# A Minibinder for a DUF6265 Domain-Containing Protein

Target, a DUF6265 domain-containing protein from Flavobacterium: MKPKIILVCLVLASTLGCKKDHKTNETPKQHLLERADWLIGRWESKVDGAVMIEEWQKKNDSVFDGFSIVIAGKDTVFNEKISLEQHGDQLVYTVSVDGQNQEKPVPFKLALEREKELRFENMQHDYPKVIVYTNPQKDSLVASIAARNGDKQKFFRFAKVQ
Starting binder, a minibinder of 89 residues: MAAAEAAFAGLSPSERRREQKQMKEDIIDRITQQYDKKLRSYIRKLREIKANGGDSAADKEEIKRIIRKMKQDKELFLRLMAILKADDQ

Predicted complex (target, then binder):
């Protein structure tokens, strides 16, 4: 007569636990791009006659865009178009190897965000799979690229120029 | 000058020199890899055009010109970086 009440409680418990508790922890950020505001500006590095320049500008409320170049001697020998775009609850870093050739833009999704640190990942890309930006001091930027598990990690250090 | 120093701030003189040398090598490697990726893409495209048999001679010559220029640009870059290393900036 009374044992049948237990079934109802079991069904409710199983549906509550799987999705809500793992995913909804807090309200989705509508302004994720603001966490990257410290990227805005011009960043330069000089190493043995090679000059690296990375520049970021706010295009609108959902998009930062910029470029990454290397100058050796008087020649530009490396040029990438870069962007950071918010799509709903996702922040996507995109890089194009040639600024003229948009057929192969490579997206990297924000995987971790902390104060002054942004980690972007694309595990289906060959190399890099991981891009990290840190702002360890007000006028310092460190960009890194790596394969899986930090393999083949490379660091590019910049100072802010304006 | 002040900008270059801020990029390596917090490092001892010996650490800075090691990090600058490593960063130069990483820059060269990334640029070389970019040239090689582009070259492989155009070489593949040329192979595909040749295999199809009906392609315009102008299209083949354009791709060959691009490949020659990219090989030349890569070689020039590597020679320039070797000279700058020798100068010990």

The binding site lay mostly on the target's strands. Its apolar surface included Val47, Ala50, Met52, Val70, Ala72, Val77, Phe78 and Phe156. Around it stood charged residues: Asp48, Glu80 and Asp139 were negative, Lys154 and Arg157 positive. No laboratory measurement supports what follows; structures and outcomes alike were computed.

The starting binder met this surface with three helices. Helix 2 did most of the work: its Met23, Ile27 and Ile31 covered apolar strand residues, while Glu19, Lys24, Asp29 and Arg30 formed salt bridges with the target's Arg157, Asp48, Lys154 and Glu80. Helix 3 added Phe77, Leu80, Met81 and Leu84 near Ala72, Val77, Ala50 and Gly49. From helix 1 and the loop after it, Ala7 and Phe8 reached the region of Val47, Arg157 and Phe158. Each candidate below was compared with the current lead, which at first was this starting design.

1. The first candidate carried Ala3Leu, in helix 1. Ala3 had made only slight contact with the target's Ala159 and Val161. The Ala3Leu variant's predicted affinity for the target decreased sharply, and the starting design stayed the lead. The model gave no dependable placement for the new side chain, so its contacts could not be read. Leucine is much larger than alanine, and the site may have had no room for it.

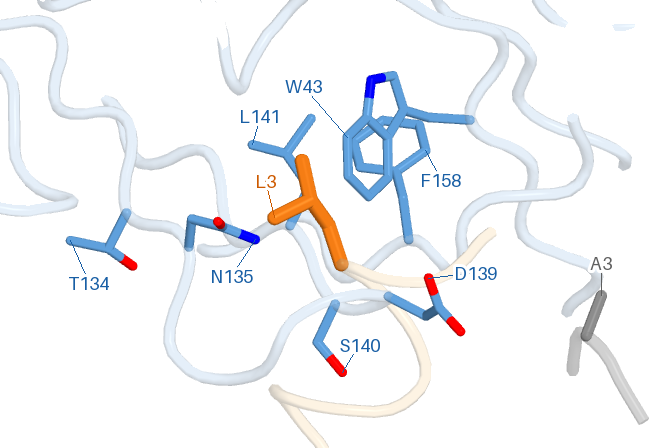
Ala3Leu, with the old side chain in gray, the new one in orange and target residues including Trp43, Ser140 and Phe158 in blue; the variant is laid onto the earlier design's pose. Each close-up shows one of several predicted models, with close polar atoms joined by dashes; a bond that most other predictions lack is treated as absent in the text.

2. The next candidate carried Gln89Asn, at the binder's C-terminal end. Gln89 had no lasting contact with the target. If Gln89Asn was applied to the binder, binding was expected to stay flat, and the lead was unchanged. Asn89 found no partner either. Small new contacts appeared elsewhere, from Ala7 to Ala159 and from Ile27 to Val47. The two residues are both polar amides, and a position that does not touch the target probably offers little to gain or lose.

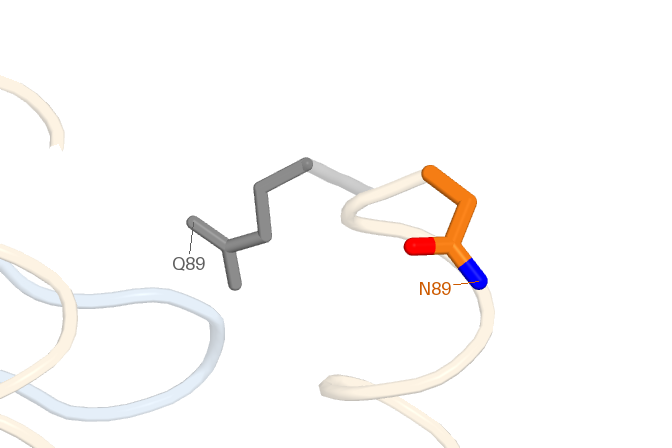
Gln89Asn, with the old binder laid onto the new pose; no target residue is close enough to be drawn.

3. Two edits came together here: Ala9Met in the loop after helix 1, and Ile27Glu in helix 2. Ala9 had brushed the target's Gln137, while Ile27 had been in firm contact with Met52 and Phe156. Predicted binding to the target, given Ala9Met and Ile27Glu, dropped by a large margin, and the lead stood. Neither new side chain had a reliable modelled position. A negative charge is poorly suited to the apolar surface of Met52 and Phe156, which may account for much of the loss, though the share due to Ala9Met was not isolated.

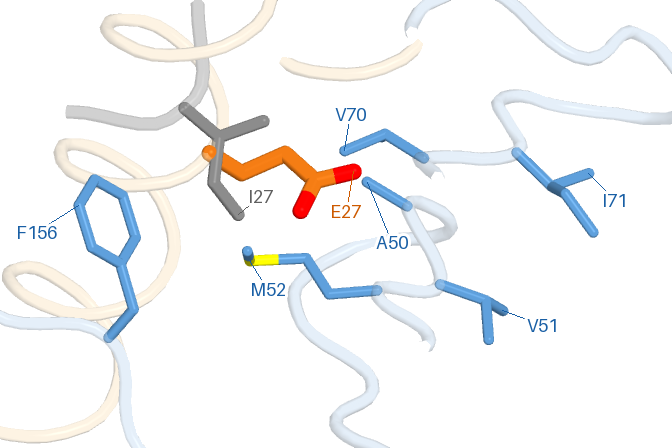
Ile27Glu, laid onto the earlier design's pose, with target residues including Met52, Val70 and Phe156.

4. This candidate joined Gln20Val and Asp26Tyr, both in helix 2. Gln20 had lightly touched the target's Val47, and Asp26 had rested against Lys154 and Phe156. It seemed, by prediction, that the Gln20Val and Asp26Tyr variant bound the target less strongly than the current lead, which was kept. Val20 did contact Val47, and Tyr26 added Tyr127 and Ile145 to its predecessor's partners. Yet the binder shifted, and the salt bridge from Asp29 to Lys154 was lost. The bulk of tyrosine may have forced that shift, but the pair was not separated.

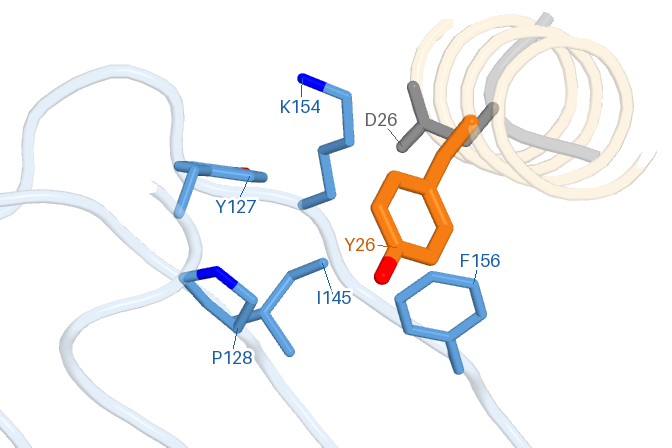
Asp26Tyr, with the old binder laid onto the new pose and target residues including Tyr127, Ile145, Lys154 and Phe156.

5. A single edit followed, Lys24Phe in helix 2. Lys24 had lain over the target's Val47 and Asp48 and formed a salt bridge with Asp48. The Lys24Phe variant's predicted affinity for the target increased, and it became the current lead. Phe24 gave up the salt bridge but kept contact with both residues and added Ala50. Elsewhere, Gln20 gained contact with Val47, and Lys37 gained a hydrogen bond to His125. A large aromatic side chain probably suited the apolar patch of Val47 and Ala50 well enough to outweigh the lost charge pair.

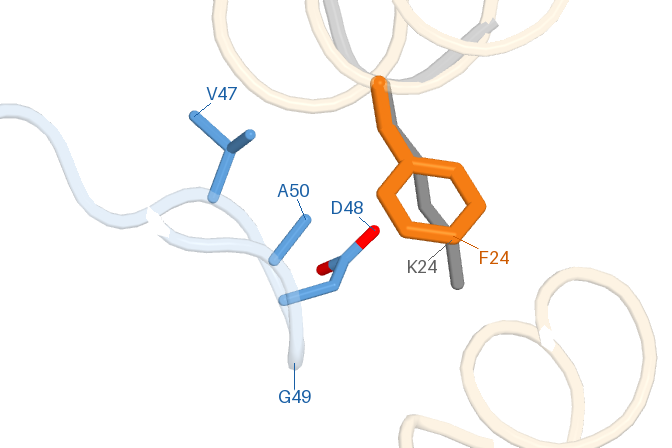
Lys24Phe, with the target's Val47, Asp48, Gly49 and Ala50.

6. With Phe24 in place, the next candidate combined Tyr42Thr, in helix 2, and Leu84Met, in helix 3. Tyr42 had grazed the target's Gln100 and Asn101, and Leu84 had sat against Ala72. If Tyr42Thr and Leu84Met were applied to the binder, binding was expected to go down, so the lead did not change. Neither new residue held a lasting contact. Phe8 and Gln20 also lost their contacts with Val47. The smaller threonine may simply have fallen short of the target, but the two edits' effects could not be told apart.

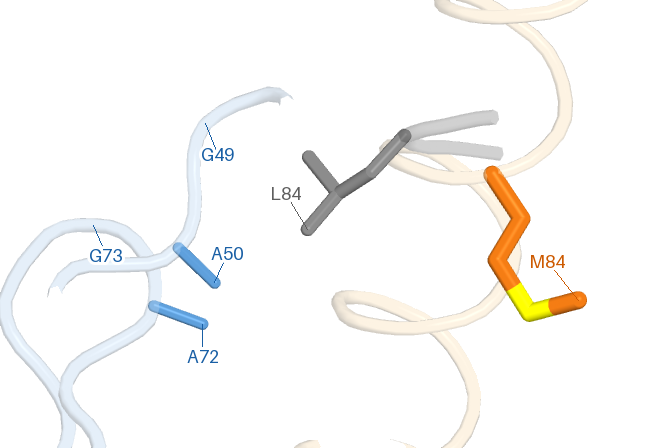
Leu84Met, with the target's Gly49, Ala50, Ala72 and Gly73.

7. Asp26Asn and Arg30Leu, both in helix 2, were then made together. Asp26 had touched the target's Lys154 and Phe156. Arg30 had lain against Phe78, Ile145 and Phe156 and formed a salt bridge with Glu80. Predicted binding to the target, given Asp26Asn and Arg30Leu, rose, and both edits were carried forward in a new lead. Asn26 kept the earlier contacts and added a side-chain hydrogen bond to the backbone of Phe155. Leu30 lost the salt bridge but stayed on Phe78 and Phe156, where an apolar side chain is a natural match. Which edit contributed more was not resolved.

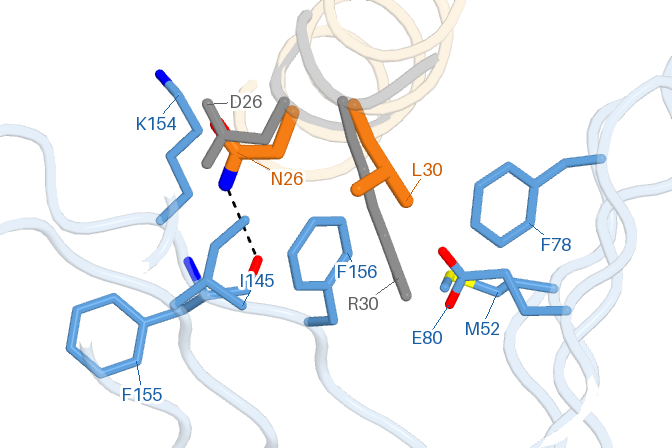
Arg30Leu and Asp26Asn, with target residues including Phe78, Glu80, Lys154, Phe155 and Phe156.

8. Ile31Val, in helix 2, was tried alone. Ile31 had been in contact with the target's Val70, Val77 and Phe78. It seemed, by prediction, that the Ile31Val variant bound the target about as strongly as the current lead, which was retained. Val31 reached the same three residues. Some distant contacts changed: Ser41 gained hydrogen bonds to Asn101 and Glu103, while Lys37 lost its bond to His125. Valine is only slightly smaller and equally apolar, which probably explains the even result.

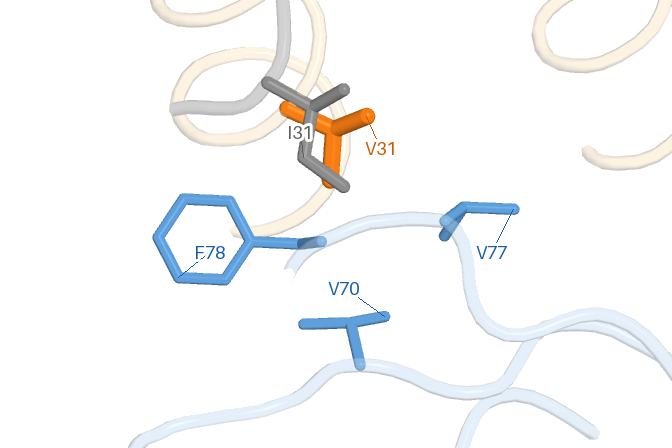
Ile31Val, with the target's Val70, Val77 and Phe78.

9. Two helix 2 positions changed next, through Phe24Asp and Gln33Glu. Phe24 had covered the target's Val47, Asp48 and Ala50, and Gln33 had touched Tyr127. The predicted affinity of the Phe24Asp and Gln33Glu variant for the target decreased sharply, and the lead was kept. Asp24 still met Val47 but now stood near Asp48, a residue of the same charge, while Glu33 lost its contact with Tyr127. Repulsion between the two aspartates, together with the loss of the aromatic ring, is a likely cause, although Gln33Glu may have added to the damage.

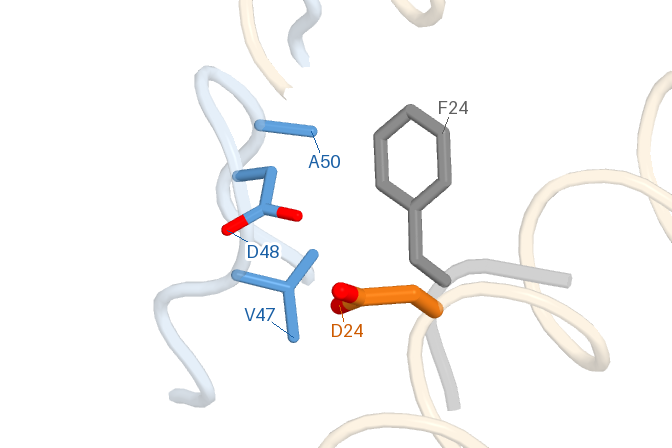
Phe24Asp, with the target's Val47, Asp48 and Ala50.

10. Position 24 was edited again, this time as Phe24Met alongside Gln20Ile. Phe24 had its contacts with the target's Val47, Asp48 and Ala50, and Gln20 had rested on Val47. If Gln20Ile and Phe24Met were applied to the binder, binding was expected to go down by a wide margin, and the lead remained. Ile20 kept Val47, whereas Met24 kept Val47 and Asp48 but lost Ala50. Methionine is apolar but lacks an aromatic ring, so apolar character alone may not have been enough at position 24. The effect of Gln20Ile remained mixed in with it.

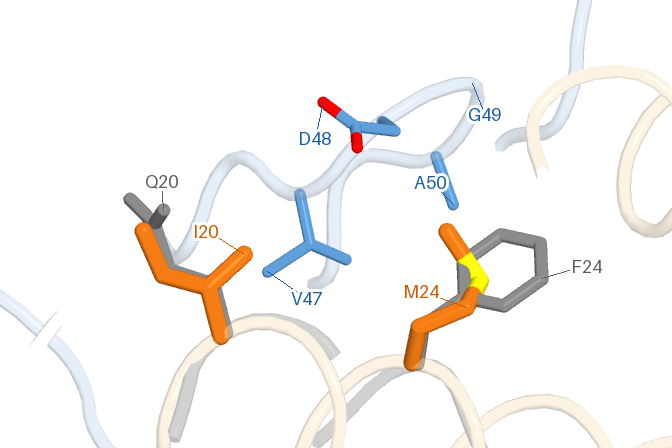
Phe24Met and Gln20Ile, with the target's Val47, Asp48, Gly49 and Ala50.

11. Met23Leu, in helix 2, was paired with Leu84Met, in helix 3. Met23 had spanned five target residues, Ser45, Val47, Met52, Phe156 and Arg157, and Leu84 had touched Ala72. Predicted binding to the target, given Met23Leu and Leu84Met, dropped, and the lead was unchanged. Leu23 kept only Val47 and Phe156, while Met84 moved to Asp48 and Gly49. Leucine's shorter side chain may have covered less of the site, though the pairing leaves its share uncertain.

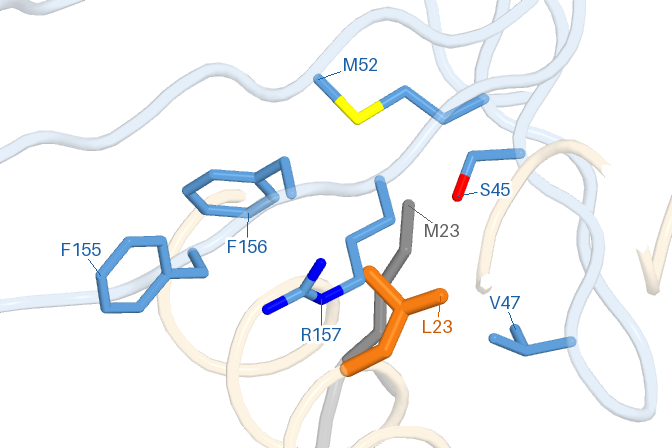
Met23Leu, with target residues including Ser45, Val47, Met52, Phe156 and Arg157.

12. Attention moved to the other end of the binder with Ala6Arg, in helix 1, and Ala9Pro, in the loop after it. Ala6 had only brushed the target's Ala159, and Ala9 had no lasting contact. It seemed, by prediction, that the Ala6Arg and Ala9Pro variant bound the target more strongly than the current lead, and it took over that place. Arg6 formed a salt bridge with Asp139, touched Ala159, and made a side-chain hydrogen bond to the backbone of Lys160; its own backbone bonded to Ser140. Pro9 met Gln137. A positive charge suits Asp139, but the gain belongs to the pair.

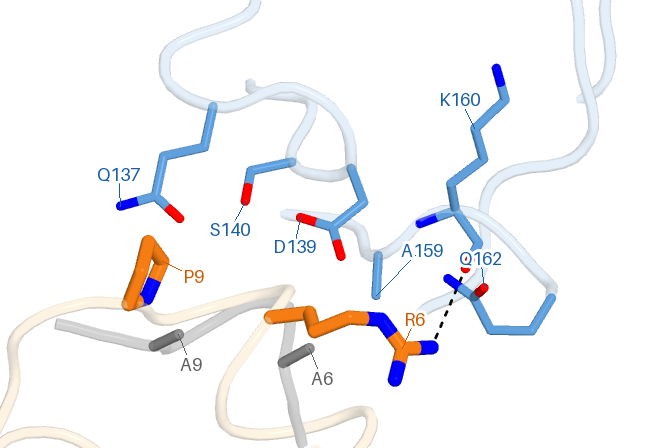
Ala6Arg and Ala9Pro, with target residues including Gln137, Asp139, Ser140, Ala159 and Lys160.

13. Asp36Glu and Lys38Leu, toward the end of helix 2, were combined on the new lead. Asp36 had no lasting contact, and Lys38 only grazed the target's Val97. The predicted affinity of the Asp36Glu and Lys38Leu variant for the target decreased, and the lead was retained. Glu36 remained without a partner, and Leu38 merely skimmed Gln100. In helix 3, Phe77 lost its contact with the target's Val77 and Asp88 lost Asp48. The contacts at the edited positions do not explain the decline.

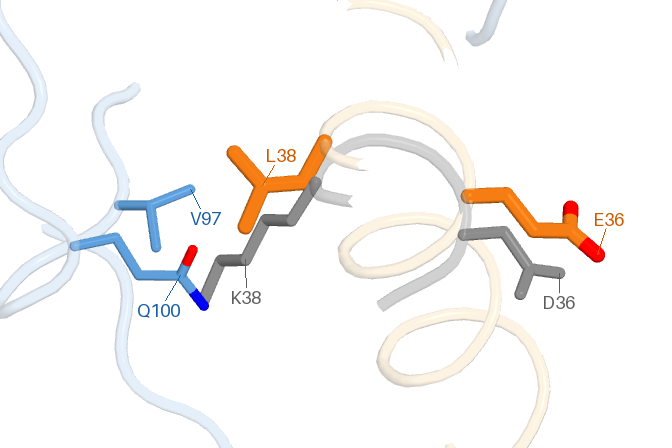
Lys38Leu and Asp36Glu, with the target's Val97 and Gln100.

14. Phe77Tyr, in helix 3, was a single edit. The binder's Phe77 had lain against the target's Val77. If Phe77Tyr was applied to the binder, binding was expected to go down by a large amount, so the lead stayed. Tyr77 kept that contact and even gained a side-chain hydrogen bond to the backbone of Val77. However, the whole binder shifted, and Arg6 lost its contacts with Asp139 and Ala159 as well as its backbone bond to Ser140. The added polar hydroxyl may have disturbed an apolar fit, at a cost greater than one new bond could repay.

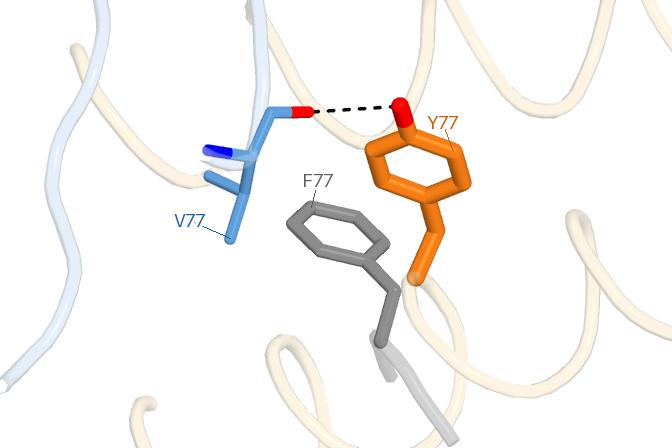
Phe77Tyr, with the target's Val77.

15. Ala7Val, in helix 1, was also made alone. Ala7 had touched the target's Phe158 and Ala159. Predicted binding to the target, given Ala7Val, dropped, and the lead was kept. Val7 held both contacts and added Arg157, but the neighboring Arg6 lost its salt bridge and its contact with Asp139. The larger valine may have crowded a place better filled by alanine.

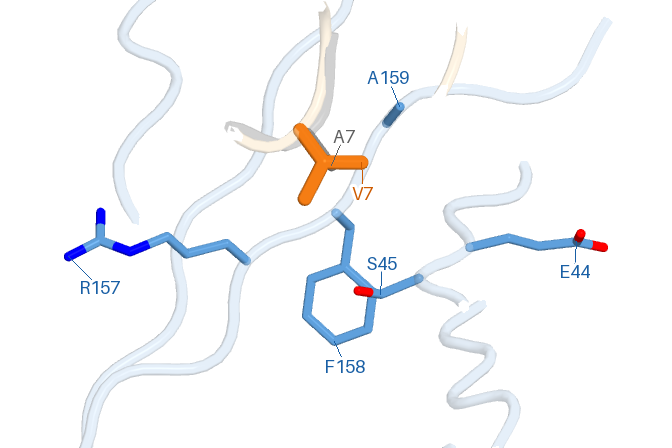
Ala7Val, with target residues including Arg157, Phe158 and Ala159.

16. Leu11Met changed the loop between helices 1 and 2. Leu11 had no lasting contact with the target. It seemed, by prediction, that the Leu11Met variant bound the target about as strongly as the current lead, which did not change. Met11 reached Arg157 and Pro9 gained Ser140, while Arg6 lost its salt bridge with Asp139. The new contacts may have offset that loss, which suggests that the salt bridge alone did not decide the outcome.

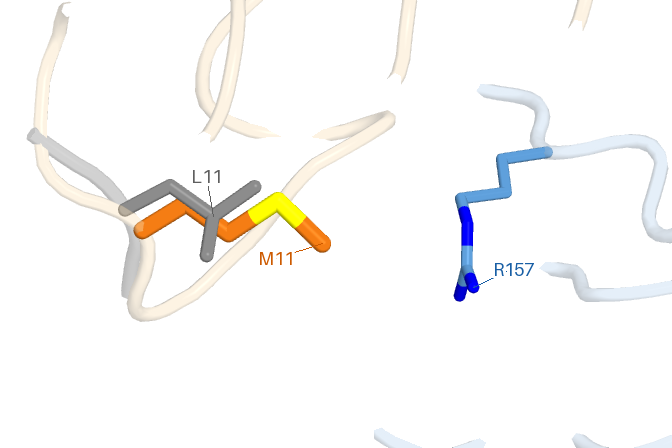
Leu11Met, with the target's Arg157.

17. Ile31Val returned, now with Asp87Ala in helix 3. Ile31 had contacted the target's Val70, Val77 and Phe78; Asp87 had no lasting contact. The predicted affinity of the Ile31Val and Asp87Ala variant for the target was maintained, and the lead stood. Val31 kept Val77 and Phe78 but lost Val70, and Ala87 touched nothing. Valine's similar apolar character probably preserved enough of the fit.

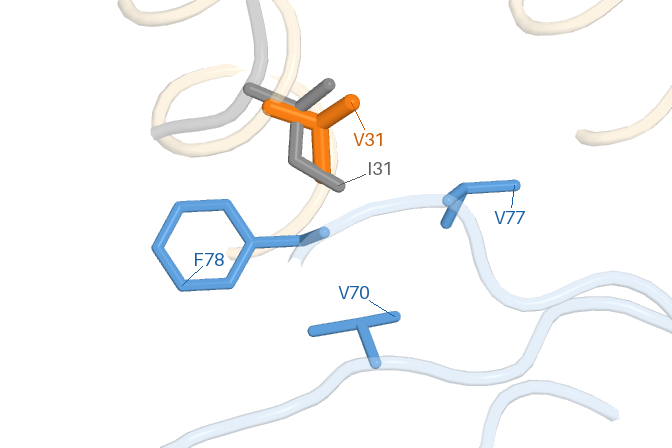
Ile31Val, with the target's Val70, Val77 and Phe78.

18. Ile31Val was next joined to Leu84Met, in helix 3. Ile31 had its three contacts with Val70, Val77 and Phe78, and Leu84 touched the target's Gly49 and Ala72. If Ile31Val and Leu84Met were applied to the binder, binding was expected to stay flat, and the lead was not replaced. Both new residues kept every one of those contacts. Each edit exchanged one apolar side chain for another, which is consistent with the level result.

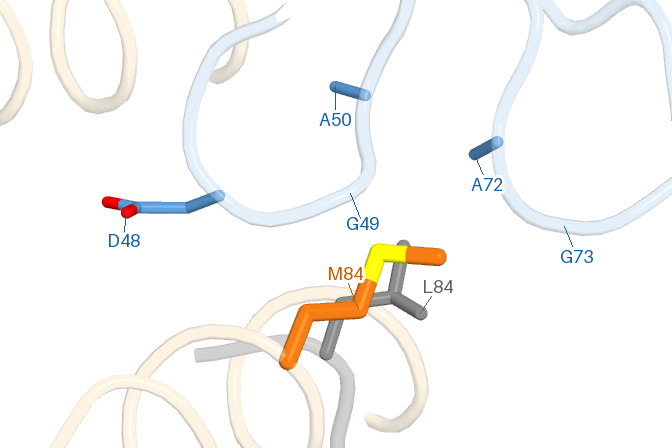
Leu84Met, with the target's Asp48, Gly49, Ala50, Ala72 and Gly73.

The overall best was therefore the candidate completed by Ala6Arg and Ala9Pro, which also carried Lys24Phe, Asp26Asn and Arg30Leu. Its predicted binding was far stronger than that of the starting design.

Final binder: MAAAERAFPGLSPSERRREQKQMFENIIDLITQQYDKKLRSYIRKLREIKANGGDSAADKEEIKRIIRKMKQDKELFLRLMAILKADDQ

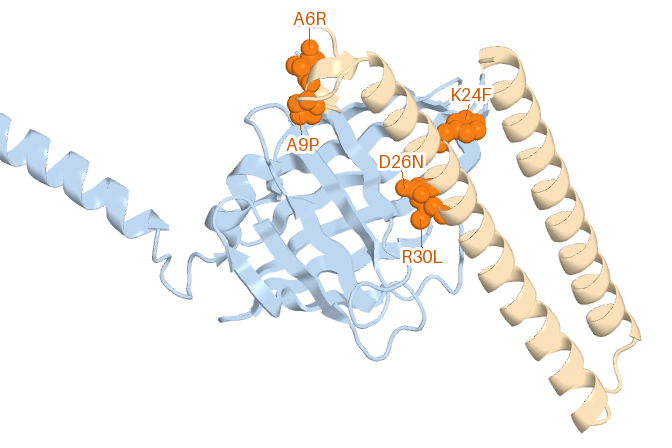
The whole final complex, with the target in pale blue, the binder in pale orange and the side chains that differ from the start as orange spheres.

What this target wanted, as far as the predictions show, was an apolar helix 2 with well-placed polar contacts at its edges. Met23, Phe24, Ile27, Leu30 and Ile31 carried the center of the interface, across Val47, Ala50, Met52, Val70, Val77, Phe78 and Phe156. Position 24 favored a large aromatic side chain: phenylalanine improved on lysine, while the candidates with aspartate or methionine fell far behind, each with a second edit present. Position 27 appeared to need an apolar residue, with the same caution about a paired edit. Position 31 accepted isoleucine or valine equally.

Around that center, charge and hydrogen bonding had their place. In the final model, Glu19 paired with Arg157, Asp29 with Lys154, Arg17 with Asp48 and Arg6 with Asp139. Asn26 bonded to the backbone of Phe155, and Gln34 to Glu80. The predictions favored asparagine at 26 with leucine at 30, and arginine at 6 with proline at 9, but only as pairs.

Helix 1 called for restraint in size, since leucine at 3 and valine at 7 each lowered predicted binding when tried alone. In helix 3, phenylalanine at 77 was clearly favored over tyrosine. Leucine at 84 was not strictly required, as methionine held level in one pairing and accompanied declines in two others. The predictions advise against placing negative charge beside Asp48 or on the apolar strands, adding bulk to helix 1 where it lies close to the target, and judging an edit by its new contacts alone. Several candidates gained contacts at the edited residue and still lost predicted affinity when the rest of the binder moved.